User: A single lysine, set among hydrophobic side chains, marks this helical site on a pentatricopeptide repeat-containing protein from rosids. How does an antibody Fv meet it?

Target: MGNRVDEAGSLWNMVLHTHSRSISKRLFSRMISLFYHHSMPDKIIEVFADMEELCVRPDENTVKKVTRAFQELGEEEKQKLVLRRYMSKWKYIHFNGE

Starting Fv: VH: QVQLQESGPGLVKPSETLSLTCTVSGFTGIVPKIHWVRQAPGKGLEWLGVIREYRKPIYNTPFTSRLTISVDTSKNQFSLKLSSVTAADTAVYYCARLQKLIITHWGQGTLVTVSS VL: EIVLTQSPDFQSVTPKEKVTITCRASQSVSNKLHWYQQKPDQSPKLLIKHTSTLESGIPSRFSGSGSGTDFTLTINSLEAEDAATYYCQQNYSSLYTFGQGTKLEIK

Structure prediction before any mutation:
Amino acid sequence: MGNRVDEAGSLWNMVLHTHSRSISKRLFSRMISLFYHHSMPDKIIEVFADMEELCVRPDENTVKKVTRAFQELGEEEKQKLVLRRYMSKWKYIHFNGE
Amino acid sequence: QVQLQESGPGLVKPSETLSLTCTVSGFTGIVPKIHWVRQAPGKGLEWLGVIREYRKPIYNTPFTSRLTISVDTSKNQFSLKLSSVTAADTAVYYCARLQKLIITHWGQGTLVTVSS
Amino acid sequence: EIVLTQSPDFQSVTPKEKVTITCRASQSVSNKLHWYQQKPDQSPKLLIKHTSTLESGIPSRFSGSGSGTDFTLTINSLEAEDAATYYCQQNYSSLYTFGQGTKLEIK
């Protein structure tokens, strides 16, 4: 299982550098979900960084997975920044009682 | 606006370590990525390497043994250290930011002279 | 390593003439070839991305063409402010490389 996930990470880097203009939001979400289900928060953040670089806005589920990845890494300030940048449209309904 | 500013000593003695800082003002993303490029006087652009938080840096092949690129995300600062310098390392050093994998923003550059 | 070779190294040009600069890659870089302009004592400036797409704010007298291994930067009706050094750069590989540069001077 770990070797297959590492191979997926290597393949992702190849796809990114070869086909970056054609990478869909759906493919980003699939890669993040893969690493999420295998409890690999560092890989989630790597793919998220590629999303940002390519100006692809993460969907709600992706933001949640990225937020949990930063939490697992102890990156409290990054966690806050992700929510502020990508979840502001929700106005933190669950946190602020709106 | 995102701005990049290189800083460090302008003069370094041979055999010592060249140390530079790139300070990024303005927000560039949750996980920023910075490239380093240099240009010897009267010469062309030479790509040195790239760092992104949570990944090992990538160095241009001639520099793999002497170059260290690092990041302190709490300060939005990126560092470059080049050990065992010679006169051939005299150059203007740039830090640079990408947008969609293309270098789009450059710092002003800082001249480092390697001389006794 | 992908080597980019520009031609010519240097060209003395007359205003209003057409200027052509070439860049040849040692292997295919698809359309991942970009052009930069650098004036004396300034940082490089992106002109053209992905072979032929003008960056915002770049005059339309600049154009790019090519694919694979052979690429061209063209300046139609050169202006005095275009005196600069021009570099091609590829990001097909994670090891970015620049061409050696082409310096344009005004006669």

Advisor: That lysine is target K78. Heavy I30 nestles against it and target F48, E52, F70, L81 and V82, while heavy E53 pairs with its charge. Nearby, heavy K33, R52 and R55 face the acidic target residues E46, D50 and E53.

Numbering is sequential along each chain, with no antibody scheme. Each step alters the template, meaning the best design so far. Every structure, gain, loss and unchanged result here is computed rather than measured.

User: What does heavy G29→N do?

Advisor: It is predicted to boost binding greatly and becomes the template. In CDR-H1, glycine only grazes target E52, whereas asparagine rests against it. Heavy I30 also reaches target R85, so the swap may help seat the loop.

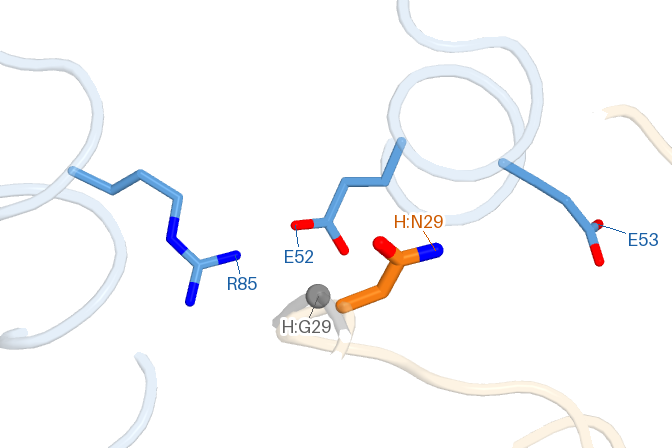
Heavy G29→N, with the old residue gray, the new one orange, and target E52, E53 and R85 blue. These views use one predicted model apiece and draw its polar contacts as dashes; the text follows the consensus of the predictions, so the two can differ.

User: And heavy N29→E and Y54→F with light K32→N?

Advisor: Predicted binding is about the same, so the template stays. Glutamate loosens the contact with target E52. In CDR-H2, phenylalanine lacks the hydroxyl that bonds to target E75 but still lies against it and target I45. Light N32 trades a hydrogen bond with target S20 for one to the target H17 backbone.

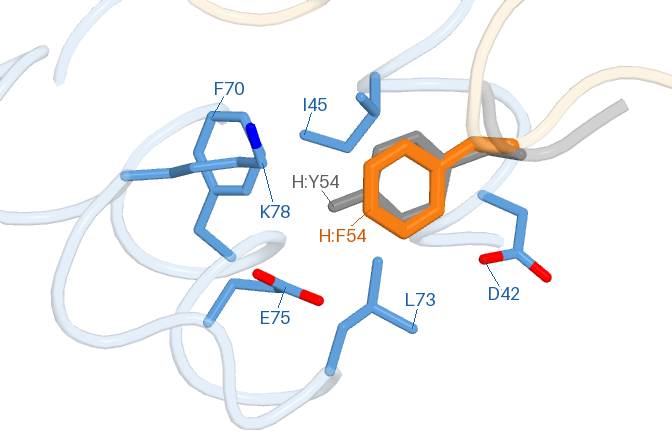
Heavy Y54→F among target I45, F70, L73, E75 and K78.

User: What about heavy R52→Q and Q99→E with light Y96→L?

Advisor: This step is predicted to leave binding much as it is, and is not kept. Both heavy positions only skim the target in this template, which may explain the tolerance. Light L96 gives up the tyrosine's contact with target H17.

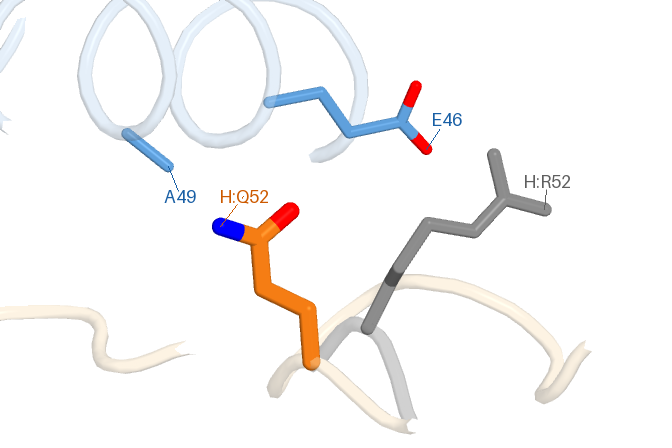
Heavy R52→Q beside target E46 and A49.

User: How do heavy I30→Y, E53→D and L101→H fare?

Advisor: They are predicted to impair binding severely. No reliable bound arrangement emerges, so the new contacts are unknown. Tyrosine may crowd the pocket around heavy I30, and the shorter aspartate may miss target K78, but neither swap is tested alone.

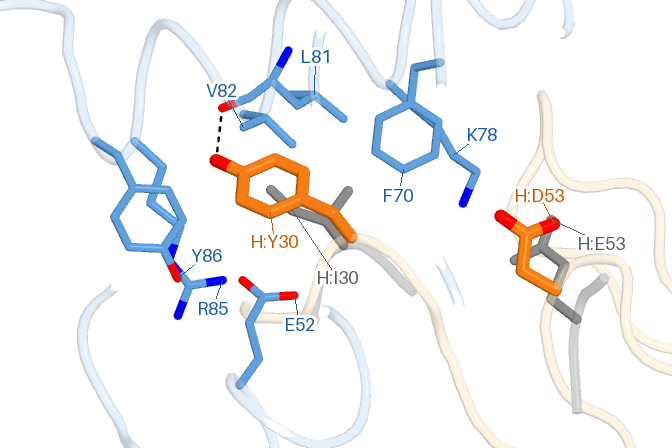
Heavy I30→Y and E53→D near target F70, K78, L81 and V82.

User: What happens with heavy P32→Q, K33→Y and Q99→W?

Advisor: The variant is predicted to bind more tightly, and all three swaps enter the template. Heavy Y33 lies against target E53, replacing salt bridges to target D50 and E53 that heavy R52 now takes up. In CDR-H3, the broad ring of heavy W99 meets target C55, while heavy position 32 still just brushes target K78. The credit belongs to the set.

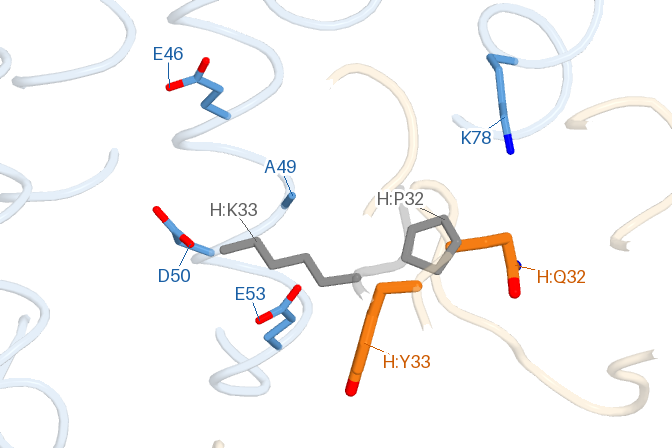
Heavy K33→Y and P32→Q with target D50, E53 and K78.

User: And heavy T28→Q, N29→E and Y54→H?

Advisor: Together they are predicted to diminish binding sharply. Heavy positions 28 and 29 keep their contacts, but histidine loses target F70, K78 and the hydrogen bond to E75. Its smaller, more polar ring may cover this patch poorly.

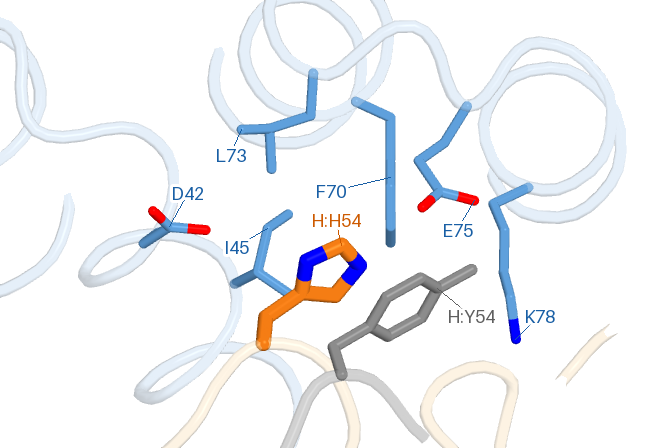
Heavy Y54→H facing target I45, F70, E75 and K78.

User: What of heavy Y33→K and L98→P with light T51→A?

Advisor: This step is predicted to improve binding and becomes the template. The returning lysine restores a salt bridge to target E53. Neither of the other positions holds a steady contact before or after, so any contribution is probably indirect. Elsewhere, heavy F27 gains target R85 and heavy I30 gains target Y86, although heavy K100 loses its backbone bond to target E53.

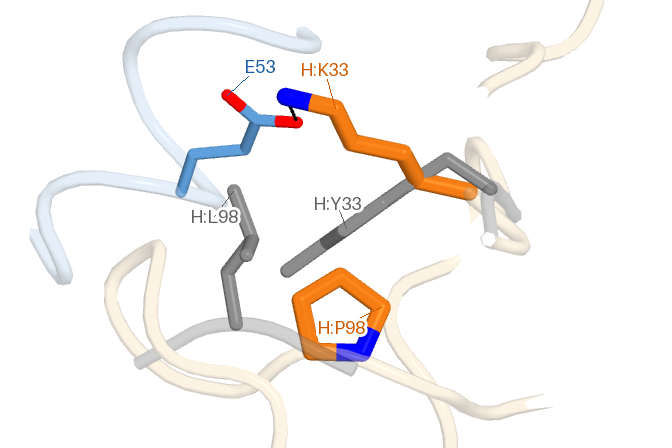
Heavy Y33→K and L98→P with target E53.

User: How about heavy T28→D, N29→R and Y54→K?

Advisor: That variant is predicted to bind more weakly. Heavy positions 28 and 29 keep their partners. Lysine forms a salt bridge with target E75 but abandons the ring's packing against target I45, F70 and K78, suggesting that a charge pair cannot replace that surface.

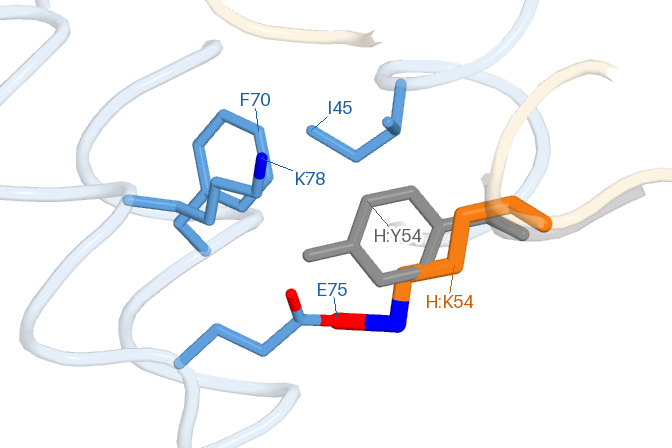
Heavy Y54→K beside target I45, F70, E75 and K78.

User: What does heavy K100→Y do alone?

Advisor: Predicted binding hardly moves, and lysine stays. Tyrosine keeps target C55 and adds target L54, so extra contact at this CDR-H3 position apparently counts for little.

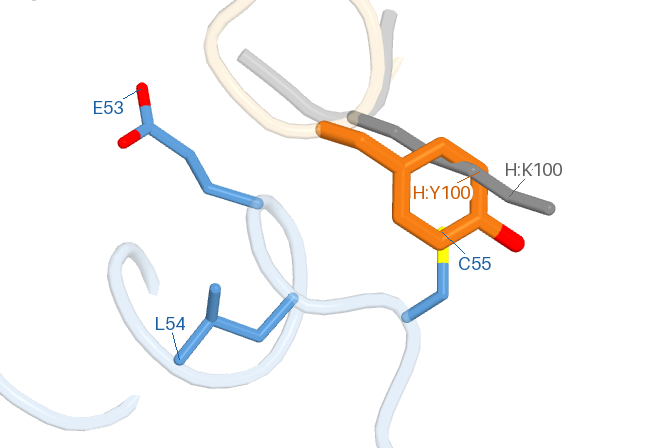
Heavy K100→Y near target E53, L54 and C55.

User: And heavy N29→K, V31→Y and R52→N?

Advisor: They are predicted to impair binding greatly. Asparagine loses the arginine's salt bridges to target D50 and E53, and lysine only grazes target E52. Heavy Y31 makes hydrogen bonds to the target backbone but leaves target F48. Lost charge pairing and added bulk are both plausible causes.

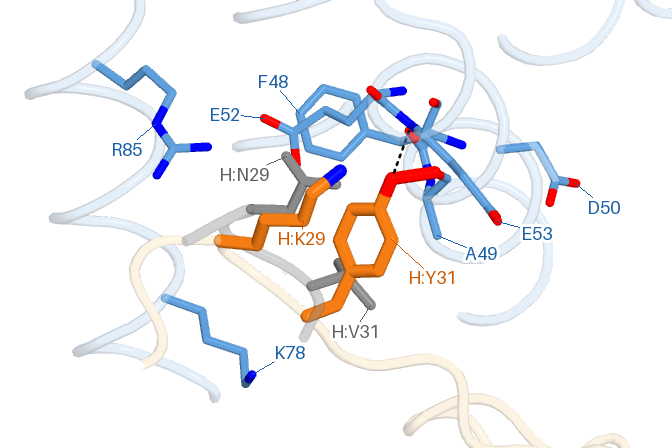
Heavy V31→Y and N29→K with target F48, A49, E52 and E53.

User: What follows from heavy I30→F, Y54→R and R55→H?

Advisor: The design is predicted to bind far more weakly, with no trustworthy placement on the target. The swaps remove the pocket isoleucine, the tyrosine ring and the arginine paired with target E46, so the blame cannot be divided.

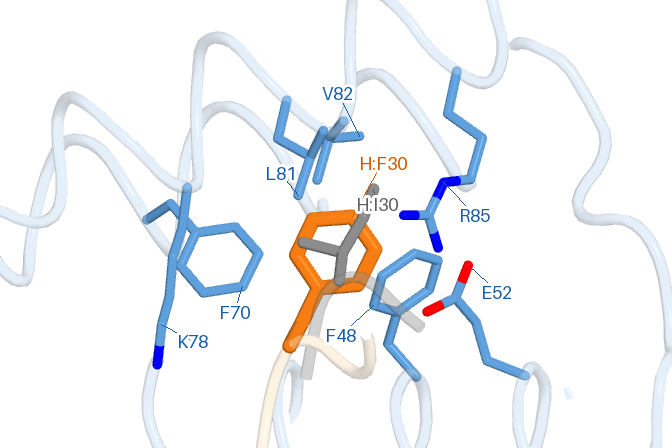
Heavy I30→F amid target F48, K78, L81 and V82.

User: What about heavy I30→H, R52→Y and E53→Q?

Advisor: These are predicted to diminish binding severely. The complex is too uncertain for its contacts to be read. Histidine may suit the hydrophobic pocket poorly, and the other swaps remove the charges that pair with target D50, E53 and K78.

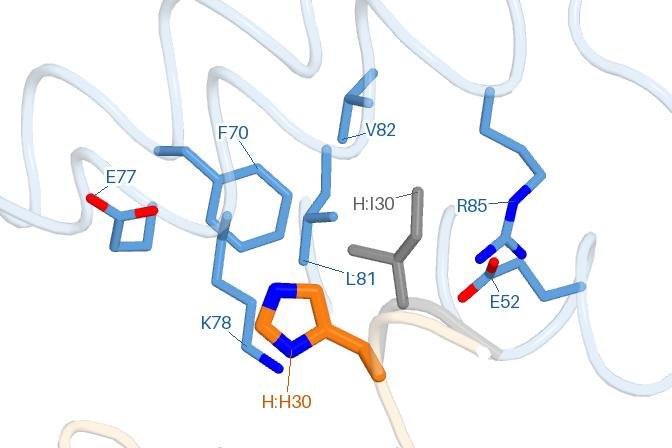
Heavy I30→H, with the variant laid onto the template's pose, near target E52, K78, L81 and V82.

User: And heavy K33→F, R52→S and R55→S?

Advisor: This step is predicted to impair binding strongly. The salt bridges to target E46, D50 and E53 all disappear, leaving heavy F33 against target A49 and heavy S55 against target E46. New CDR-H3 backbone bonds to target E53 apparently cannot make up for leaving the acidic patch without these positive partners.

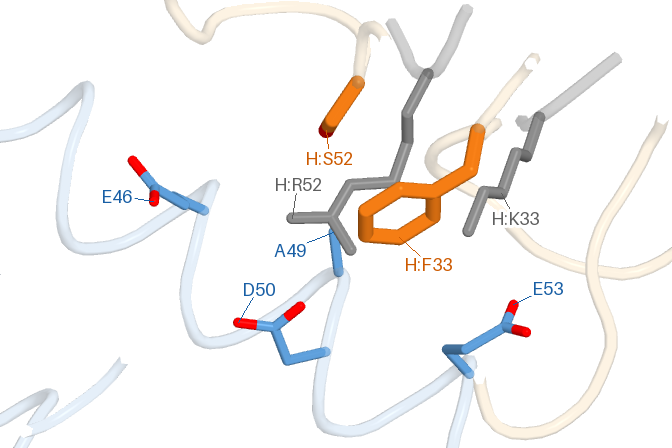
Heavy R52→S and K33→F opposite target E46, A49, D50 and E53.

User: How does heavy N29→L fare by itself?

Advisor: It is predicted to diminish binding. Leucine still touches target E52, though heavy R55 loses its salt bridge to target E46. The local contacts do not explain the drop; a polar amide may simply suit the acidic neighbour better.

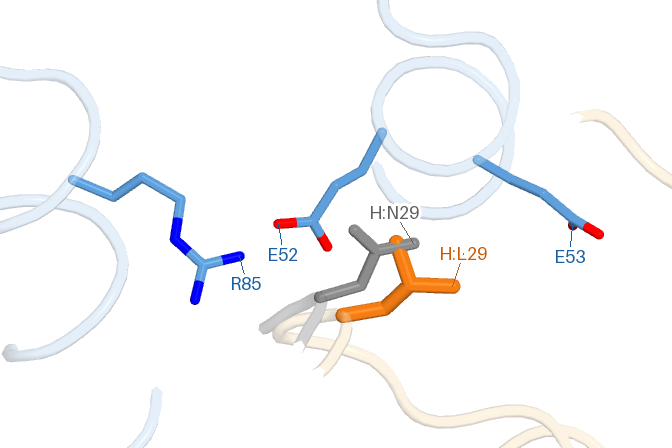
Heavy N29→L beside target E52, E53 and R85.

User: And heavy E53→W?

Advisor: The variant is predicted to bind much more weakly. Tryptophan spreads over target F70, E75 and K78 but forfeits the salt bridge to that lysine. Heavy Y54 also loses target F70, and heavy R52 its bridge to target E53. The swap probably costs both a useful charge and the fit of its neighbours.

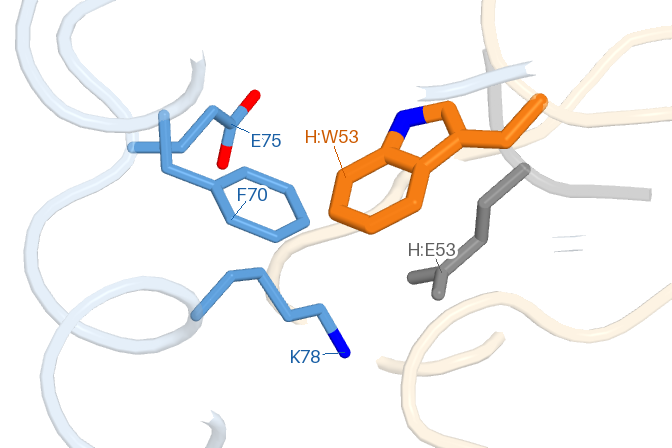
Heavy E53→W with target F70, E75 and K78.

User: What do heavy K33→A and Y54→F with light N31→S do?

Advisor: They are predicted to diminish binding greatly. The antibody shifts, alanine loses target E53, and phenylalanine settles against target F48, F70, K78 and L81. Light S31 drops a faint contact with target R21. Since heavy Y54→F is tolerated in an earlier combination, the missing lysine is a reasonable suspect, though unproven.

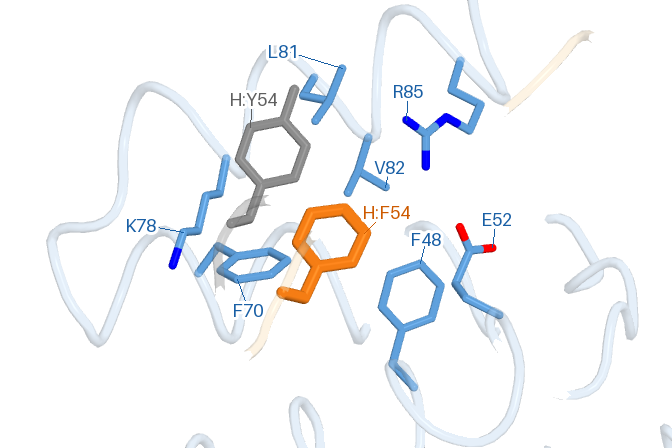
Heavy Y54→F, with the old binder laid onto the new pose, near target F48, F70, K78 and L81.

User: How about heavy V31→Y and Y54→R with light N31→E?

Advisor: The set is predicted to impair binding sharply. New salt bridges join heavy R54 to target D42 and E75, and light E31 to target R21. However, heavy Y31 takes over much of the patch that heavy Y54 covers in the template, and heavy I30 loses target R85 and Y86. Disturbed packing seems to outweigh the added charge pairs.

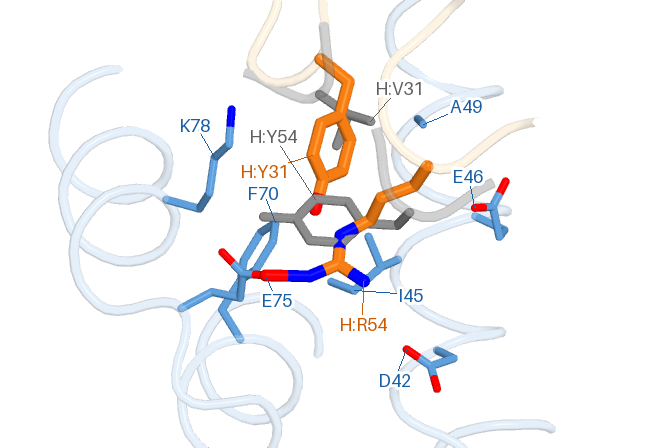
Heavy V31→Y and Y54→R among target D42, I45, F70 and E75.

User: And heavy R55→E and K100→Y with light N31→T?

Advisor: Binding is predicted to stay about level, and the template stands. Heavy E55 puts a like charge beside target E46 in place of a salt bridge, which suggests that this pair is dispensable. Heavy Y100 keeps target C55, and light T31 makes no lasting contact.

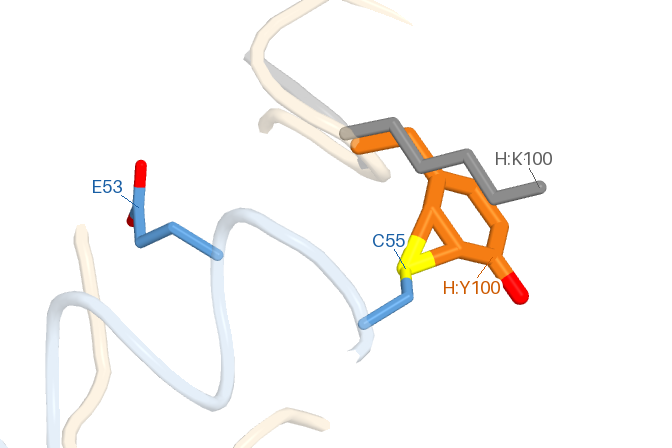
Heavy K100→Y beside target E53 and C55.

User: Which design comes out best overall?

Advisor: The template carrying heavy G29→N, P32→Q, L98→P and Q99→W with light T51→A, and with lysine back at heavy position 33. It is predicted to bind far more tightly than the start, and its interface is modelled with confidence.

Final Fv: VH: QVQLQESGPGLVKPSETLSLTCTVSGFTNIVQKIHWVRQAPGKGLEWLGVIREYRKPIYNTPFTSRLTISVDTSKNQFSLKLSSVTAADTAVYYCARPWKLIITHWGQGTLVTVSS VL: EIVLTQSPDFQSVTPKEKVTITCRASQSVSNKLHWYQQKPDQSPKLLIKHASTLESGIPSRFSGSGSGTDFTLTINSLEAEDAATYYCQQNYSSLYTFGQGTKLEIK

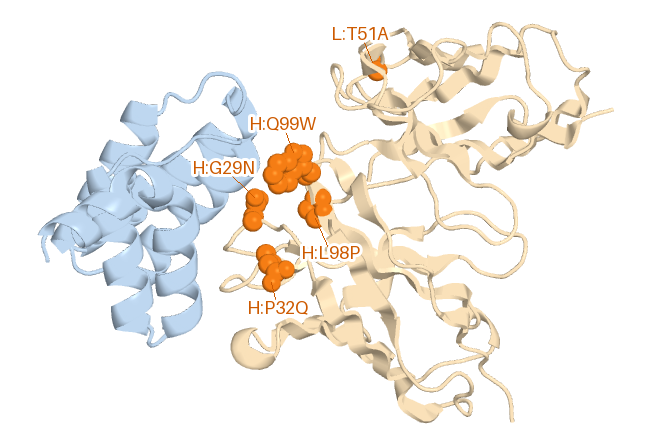
The final complex, with the target pale blue, the binder pale orange and side chains that differ from the start as orange spheres.

User: So what does this target want from a binder?

Advisor: The predictions favor an interface carried by CDR-H1 and CDR-H2. Branched hydrophobic heavy I30 fills the pocket around target F48, L81 and V82, flanked by compact heavy V31 and by heavy N29, which outperforms glycine and leucine. Heavy position 54 appears to suit a tyrosine-sized aromatic ring against target I45 and F70.

They also favor glutamate at heavy position 53 for target K78, and positive heavy K33 and R52 for the patch at target D50 and E53, although each of those two is replaceable in some settings. Heavy positions 55 and 100 are more forgiving.

The swaps to avoid are tryptophan at heavy 53 and, judging only from combined steps, rings at heavy 30 or 31, histidine, lysine or arginine at heavy 54, and removing the positive charges at heavy 33, 52 and 55 together.